The target is small ribosomal subunit protein eS12: MAEETSLVADKVPEPAVIDAVADAMPDSLEDALRIVLMKARETNGLICGLSEVTRALDRRTAHLCVLADDCEDEEYKKLVTALAKQNNIDLVSMDEREKLAQWAGLTRMAADGSVRKTLKCSCLAVRDFGERTKALDYLLSQLQ

The starting antibody Fv, numbered sequentially along each chain: VH: QVQLTESGPGLVAPSQSLSITCTVSGFFLSLHSMHWVRQPPGKGLEWLVVIRSDGKAYYNSALKSRLSISKDNSKSQVFLKMNSLQTDDTAMYYCARLSSMGYWGQGTTLTVSS VL: DIELTQSPATLSVTPGDSVSLSCRASQSVDNLLHWYQQKSHESPRLLIKYAKILSSGIPSRFSGSGSGTDFTLSINSVETEDFGMYFCQQYGTKLSTFGGGTKLEIK

The predicted pose of the binder on its target:
């Protein structure tokens, strides 16, 4: 089988690696956010999908919302922003939806000679952060 | 509320250097790309440079030798420097978050004149 | 080095007319083409993103079409507030460029 290393190398790290990195002081806000999302994914704490995120914000089941600046749907961005503000949920914007999708583990390789695909995710909500970590503490301290 | 505010010297003599600052609020500079764009009086928009969230920069090829960009994430500031100014560098200088959102500052005017 | 060529340079119309503005790229930019409006003494305002998607708050009389190298901004029934400059912009992962602009002016 011919291997394309780029997609496999960018997939979610093994759980032991995620745990070790999450317990270290992150290098930056971007690193903290990435680690927190990867950790939340391990515990099924991520909500993906436009309708699912909207519902989670409206019902206050989300603790954090992350919105990609290059989301194509301007009206959705306005809705998410208003719902997060209305319900006192932290909203963090970041530049690229492809980067966000990678952090959330939404990259699939179509092996065996087929076209590679990255699942689109312009917005995430975090329902459950999982265990308290230094990365989470750092992230939350920056959002105050 | 996303805000971008440029500040600069206003008037500079030829052969001197431009230093302008963009101060941002309402978002984290460490998570976004920032751009500089200029517009000479009565003319079109000219893209100058981007500094990405990770600090990597890409410059307009025609101006690359005279431009540099940097930022300080903790101060929420982006800095543009342009060397060897000439009168045709007279323009409005904007900082912007240009992805699909299109946030622009009000701009700061630079006049290069002796 | 992607160049964007806008035409015409100036378009003189009477309010109520429908118009089309052209932007042509020197090589394919897929759908990564955006349209801005700029009125005198104002910062540019995003009208259309990704060739076809209307930005928030922009009247439905504006629309965009095209992909690859040929793009069109259409204004159905121009209103007096629509006069001004229009720019197309492309950006990829590194570099960006603007077209030279089309001035929409009252006839």
């Amino acid at each position: 089988m011919a291997e394309e290393t780029s997609l496999v190398a960018d997939k979610v790290p093994e759980p032991a690696v995620i745990d070790a990195v999450a317990d270290a002081m992150p290098d930056s806000l971007e690193d903290a956010l990435r680690i927190v999302l990867m950790k939340a994914r391990e515990t099924n704490g991520l909500i993906c999908g436009l309708s699912e995120v909207t519902r989670a914000l409206d019902r206050r089941t989300a603790h954090l919302c992350v919105l990609a600046d290059d989301c194509e749907d301007e009206e959705y961005k306005k809705l998410v922003t208003a719902l997060a503000k209305q319900n006192n949920i932290d909203l963090v914007s970041m530049d690229e939806r492809e980067k966000l999708a990678q952090w959330a583990g939404l990259t699939r390789m179509a092996a065996d000679g087929s076209v590679r695909k990255t699942l689109k995710c312009s917005c995430l909500a975090v329902r459950d952060f999982g265990e308290r970590t230094k990365a989470l503490d750092y992230l939350l301290s920056q959002l105050q | 509320q996303v805000q971008l505010t440029e500040s600069g010297p206003g008037l500079v003599a030829p052969s001197q250097s431009l230093s302008i600052t963009c101060t941002v609020s309402g978002f984290f500079l460490s998570l976004h790309s920032m751009h500089w764009v200029r517009q000479p009086p009565g003319k079109g928009l000219e893209w100058l440079v981007v500094i990405r969230s990770d600090g990597k920069a890409y410059y307009n090829s025609a101006l690359k030798s005279r431009l540099s960009i940097s930022k300080d994430n903790s101060k929420s500031q982006v800095f543009l420097k342009m060397n060897s100014l000439q009168t045709d560098d007279t323009a409005m200088y904007y900082c912007a978050r240009l992805s699909s959102m299109g946030y622009w500052g009000q701009g700061t005017t630079l006049t290069v004149s002796s | 080095d992607i160049e964007l060529t806008q035409s015409p340079a100036t378009l003189s119309v009477t309010p109520g007319d429908s118009v089309s503005l052209s932007c042509r790229a020197s090589q394919s930019v897929d759908n990564l083409l955006h349209w801005y409006q700029q009125k005198s003494h104002e910062s540019p305002r995003l009208l259309i993103k990704y060739a076809k998607i209307l930005s928030s708050g922009i009247p439905s009389r504006f629309s965009g079409s095209g992909s690859g190298t040929d793009f069109t901004l259409s204004i159905n029934s121009v209103e007096t507030e629509d006069f001004g400059m229009y720019f197309c912009q492309q950006y990829g992962t590194k570099l960006s460029t603007f077209g030279g602009g089309t001035k929409l002016e009252i006839k």

None of these antibodies was made or assayed, so every structure and binding effect here is a prediction.

## Step 1: Light 50 and 55

Light Y50→W with light S55→T is likely a major setback. In CDR-L2, light Y50 hydrogen-bonds to the target's D70 backbone and rests against E72, while light S55 makes no lasting contact. The variant cannot be placed reliably, leaving the cause unclear.

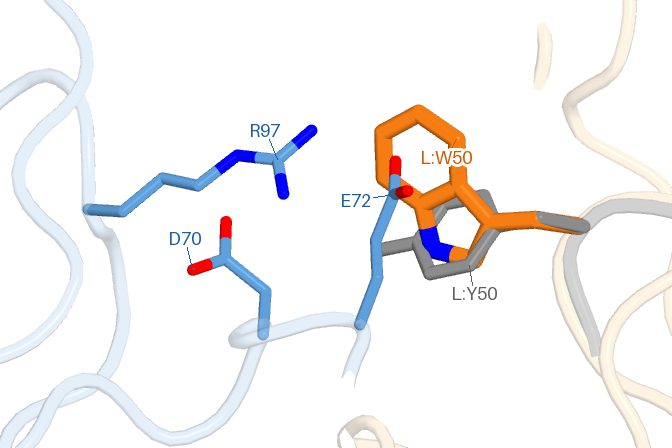
Light Y50→W overlaid on the earlier pose near target D70, E72 and R97, with the old side chain gray, the new orange and the target blue. These views use one predicted model apiece and draw its polar contacts as dashes; the discussion ignores those that don't recur across predictions.

## Step 2: Heavy 53 and 99, light 32

When heavy S53→T, heavy S99→N and light L32→K are introduced, predicted binding improves. In CDR-H2, threonine keeps serine's hydrogen bond to target K99 and adds bonding and packing with E30. In CDR-H3, asparagine trades a bond to target D69 for one to the D95 backbone. Light 32 has no stable contact either way. All three enter the current lead.

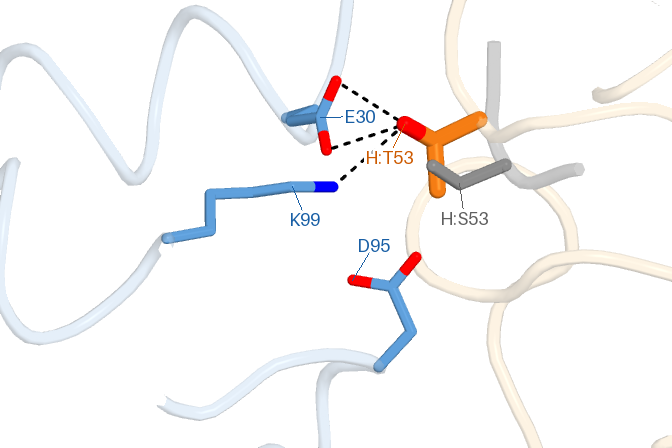
Heavy S53→T with target E30, D95 and K99.

## Step 3: Heavy 97 and 100, light 53

After heavy R97→Y, heavy S100→Y and light I53→Y, the modelled interface is plausibly less stable. Heavy 97 exchanges its salt bridge to target D69 for a neutral hydrogen bond and packing, and heavy 100 loses its bond to that residue's backbone. Light 53 still lies against target E72. Added aromatic packing may not repay the lost polar contacts.

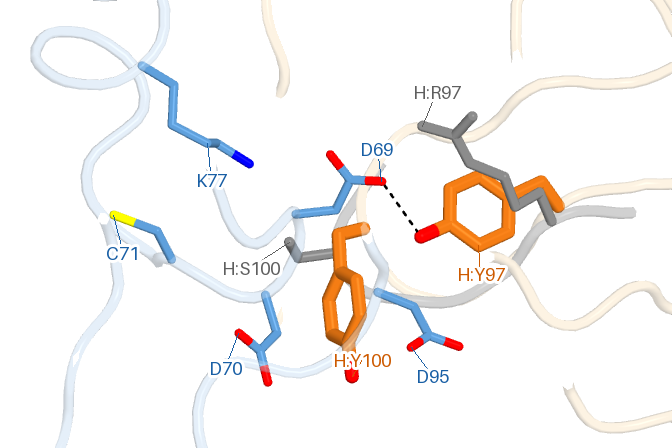
Heavy S100→Y and R97→Y with target D69, D70, K77 and D95.

## Step 4: Heavy 33 and 100, light 54

Predicted affinity after heavy S33→T, heavy S100→M and light L54→I is reduced. Heavy T33 gains a hydrogen bond to target D95, while light 54 loses a faint contact with E74. Heavy M100 lies along target D69, D70 and E72 but drops serine's backbone bond, perhaps a poor trade on an acidic loop.

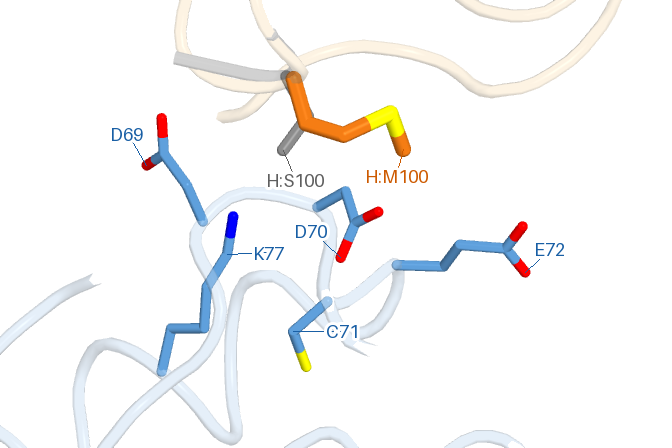
Heavy S100→M with target D69, D70 and E72.

## Step 5: Heavy 33, 52 and 99

For the heavy S33→N, R52→Y and N99→A variant, computed affinity declines sharply. Heavy N33 gains hydrogen bonds to target D95, but heavy 52 loses its salt bridge to E96 and heavy 99 its bond to the D95 backbone. Either loss could matter.

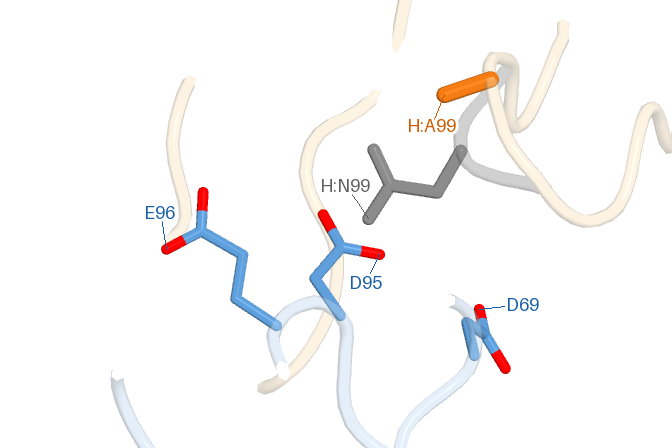
Heavy N99→A with target D69, D95 and E96.

## Step 6: Heavy 100

Heavy S100→Y, now alone, is predicted to weaken binding. The ring still touches target D70, but the bond to the D69 backbone disappears. Heavy N99 also loses its bond to target D95, although heavy H32 gains one to D69. Bulk here may disturb the neighboring CDR-H3 contact.

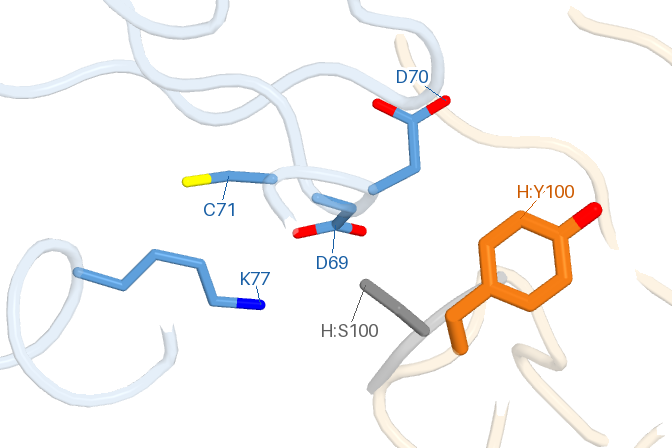
Heavy S100→Y with target D69, D70 and K77.

## Step 7: Heavy 53, light 50 and 53

Heavy T53→V with light Y50→L and I53→V is likely a severe setback. No dependable binding position emerges. Valine matches threonine's shape but lacks the hydroxyl to bond with target E30 and K99. Both light mutations shrink side chains resting on target E72, so the blame cannot be assigned.

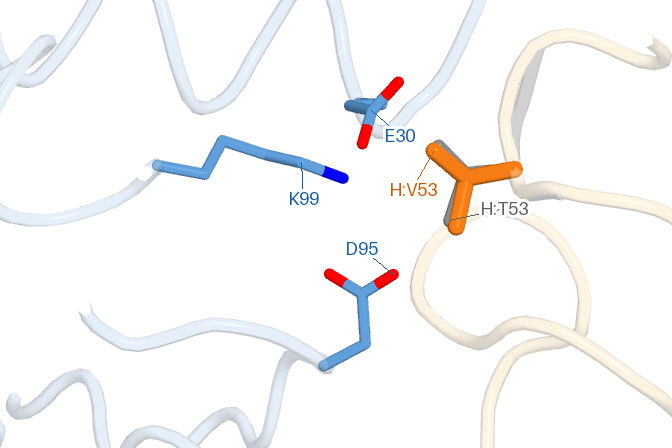
Heavy T53→V overlaid on the earlier pose near target E30, D95 and K99.

## Step 8: Light 32

When light K32→L restores the original CDR-L1 residue, predicted binding is greatly weakened. Neither side chain holds a target contact, yet the antibody shifts and heavy M101 leaves target D69. Direct contacts do not explain this, though lysine's charge may attract the acidic surface from a distance.

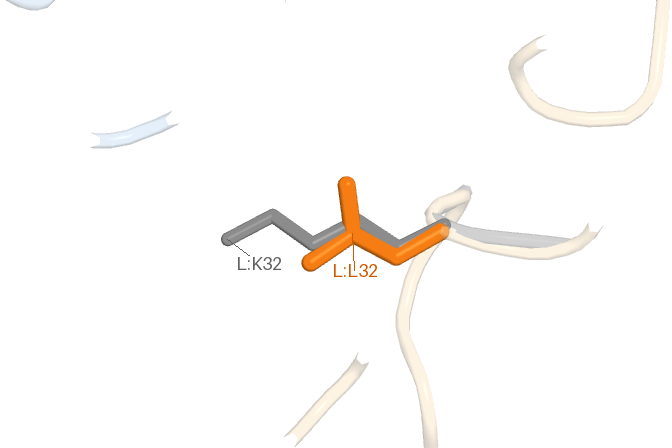
Light K32→L, with the old binder overlaid on the new pose and no target residue close enough to draw.

## Step 9: Heavy 32, light 31 and 53

With heavy H32→T, light N31→H and light I53→V, the modelled interface is plausibly far less stable. Heavy H32, in CDR-H1, hydrogen-bonds to target S93 and nestles against D69 and M94, a span threonine may be too short to cover. Light N31 only grazes target E72, which light I53 leans on. The variant's placement is too uncertain to compare contacts.

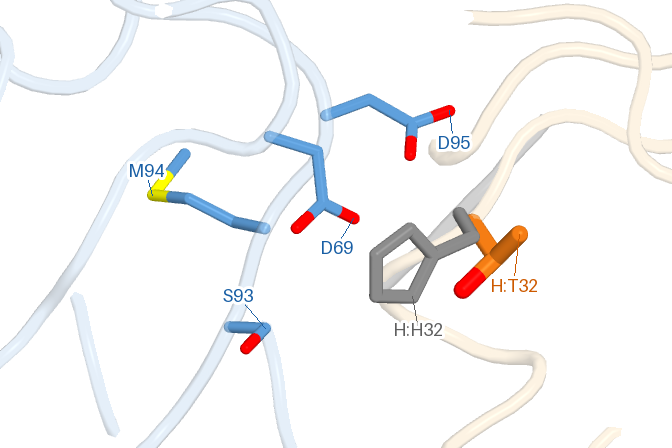
Heavy H32→T with target D69, S93 and M94.

## Step 10: Heavy 30

Expected affinity after heavy S30→A is improved. Serine only brushes target L29 and E30, whereas alanine settles against L29, probably because a methyl group suits leucine better than a hydroxyl does. Light K49 also gains a bond to the target's C71 backbone. The mutation joins the current lead.

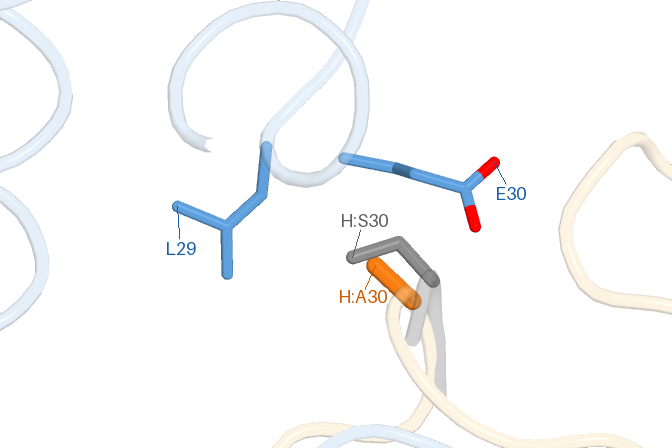
Heavy S30→A with target L29 and E30.

## Step 11: Heavy 98, light 31 and 56

For the heavy L98→F, light N31→W and light S56→G variant, predicted affinity declines steeply. Neither new aromatic ring engages the target, and glycine removes light S56's hydrogen bond to target K78. Heavy T53's packing on target E30 and light K49's bond to C71 also vanish, suggesting a wider disturbance.

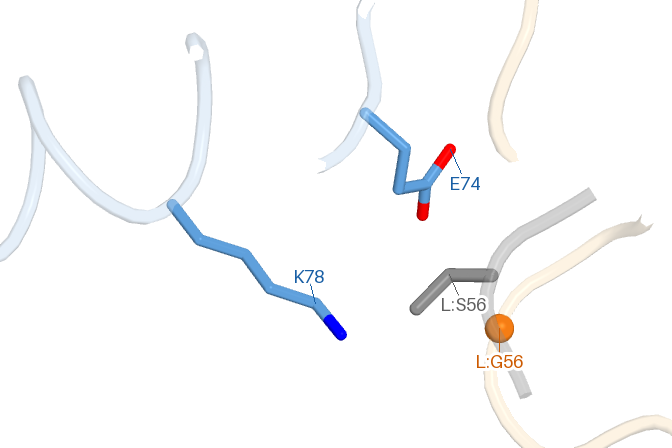
Light S56→G with target E74 and K78.

## Step 12: Light 50

Light Y50→S leaves predicted binding about as it is. Packing on target E72 is lost, while heavy S100 gains packing and a backbone hydrogen bond at target D70, possibly compensating. The ring appears dispensable, but the current lead keeps it.

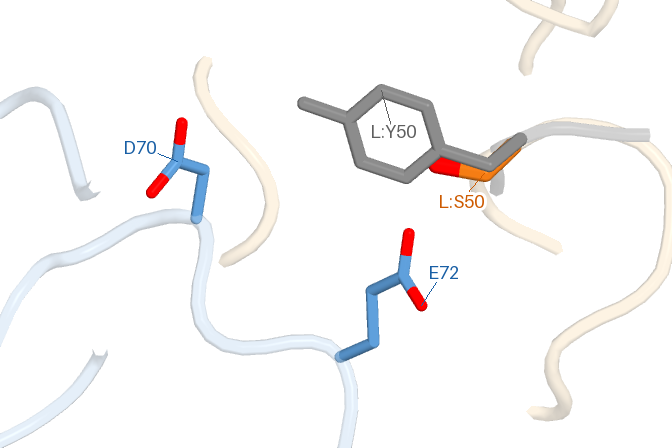
Light Y50→S with target D70 and E72.

## Step 13: Heavy 31

Heavy L31→D is likely a major setback. Leucine sits among target L29, E30, L33 and M94, with its backbone bonded to that of D95. The variant finds no reliable placement, probably because aspartate would bury a charge in a largely hydrophobic pocket beside a glutamate.

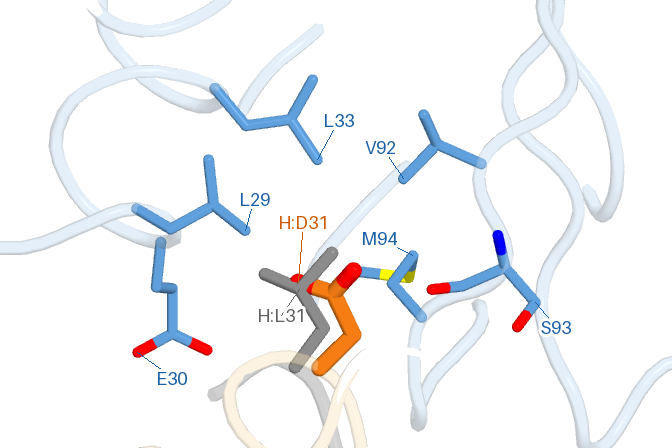
Heavy L31→D overlaid on the earlier pose near target L29, E30, L33 and M94.

## Step 14: Heavy 28 and 53

When heavy F28→I and T53→V enter the current lead, predicted binding is much weakened. The bound arrangement becomes uncertain. Isoleucine may not span target L29 and L143 as phenylalanine does, and valine again removes the hydroxyl serving E30 and K99. Neither mutation is tried alone.

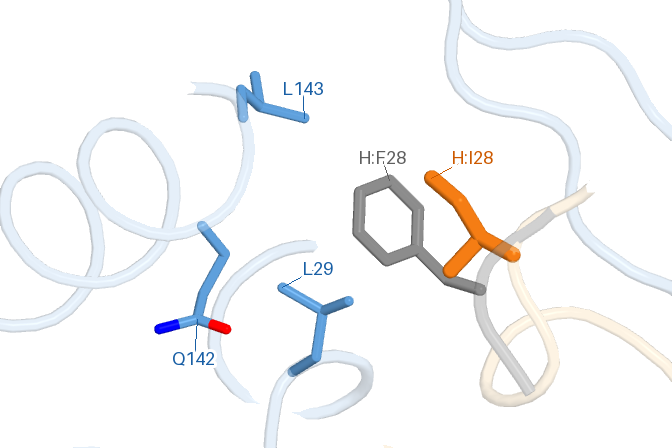
Heavy F28→I overlaid on the earlier pose near target L29, Q142 and L143.

## Step 15: Heavy 28, light 50 and 53

The modelled interface after heavy F28→W, light Y50→W and light I53→V is plausibly less stable. Heavy W28 keeps target L29 and L143 and adds Q142. Light W50 stays on target E72, but light V53 hardly reaches it, and light-chain bonds to target C71 and K78 disappear. The cost may therefore lie in the light chain.

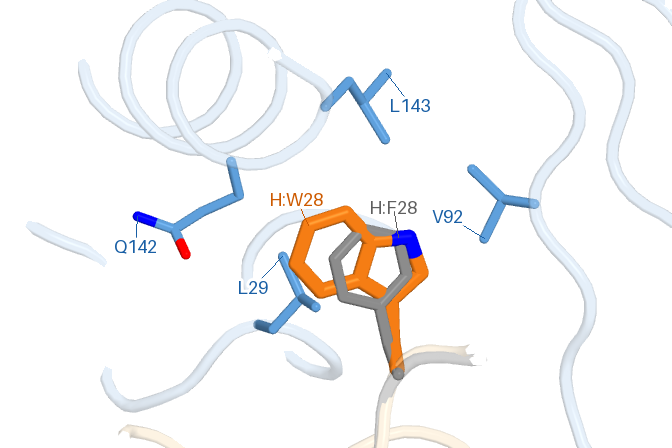
Heavy F28→W with target L29, Q142 and L143.

## Step 16: Heavy 100, light 93

Predicted affinity after heavy S100→G and light T93→S is improved. By now heavy S100 only skims target D69; glycine lightly touches D69, D70 and K77. Light 93, in CDR-L3, grazes target E96 either way. Heavy H32 gains a bond to target D69, and heavy S33 and N99 gain contacts with D95, though packing on E30 and the C71 bond are lost. Glycine may let the loops settle, but its effect is not isolated. Both mutations are kept.

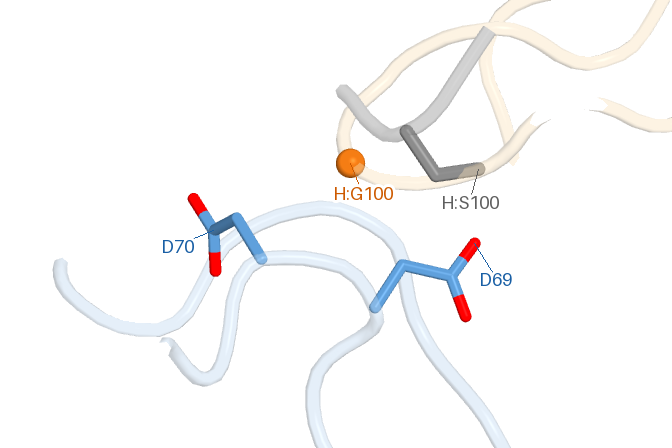
Heavy S100→G with target D69 and D70.

## What eS12 favors

The best design carries heavy S30→A, S53→T, S99→N and S100→G with light L32→K and T93→S, and is predicted to bind far better than the start: VH: QVQLTESGPGLVAPSQSLSITCTVSGFFLALHSMHWVRQPPGKGLEWLVVIRTDGKAYYNSALKSRLSISKDNSKSQVFLKMNSLQTDDTAMYYCARLNGMGYWGQGTTLTVSS VL: DIELTQSPATLSVTPGDSVSLSCRASQSVDNKLHWYQQKSHESPRLLIKYAKILSSGIPSRFSGSGSGTDFTLSINSVETEDFGMYFCQQYGSKLSTFGGGTKLEIK

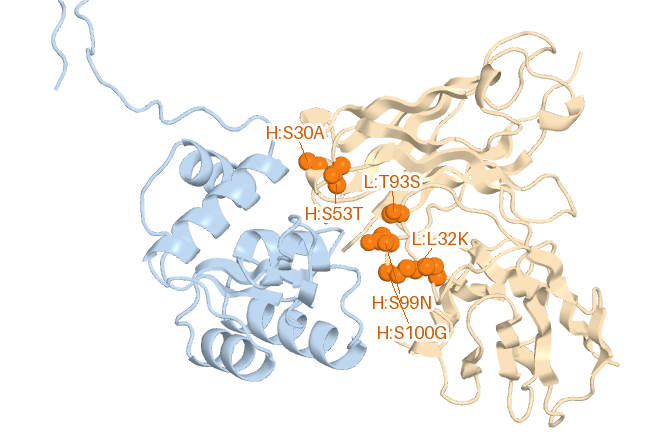
The final complex, target pale blue and binder pale orange, with changed side chains as orange spheres.

The predictions favor nonpolar side chains against the target's L29, L33, M94 and L143: leucine at heavy 31, alanine at heavy 30 and, less certainly, an aromatic at heavy 28.

The surrounding acidic surface appears to want positive charges and hydrogen-bond donors. Heavy R97, heavy R52 and light K49 pair with target D69, E96 and E74, respectively. Heavy H32 bonds to target S93 and D69, heavy S33 and N99 to D95, and heavy T53 to E30. Support for these comes from contacts and combined mutations, whereas light K32 is favored in a single reversal despite making no contact. Light I53 covers target E72, and light 50 tolerates serine.

The predictions argue against aspartate at heavy 31, bulk at heavy 100, leucine at light 32 and, more tentatively, trading salt bridges or hydrogen bonds for hydrophobic side chains.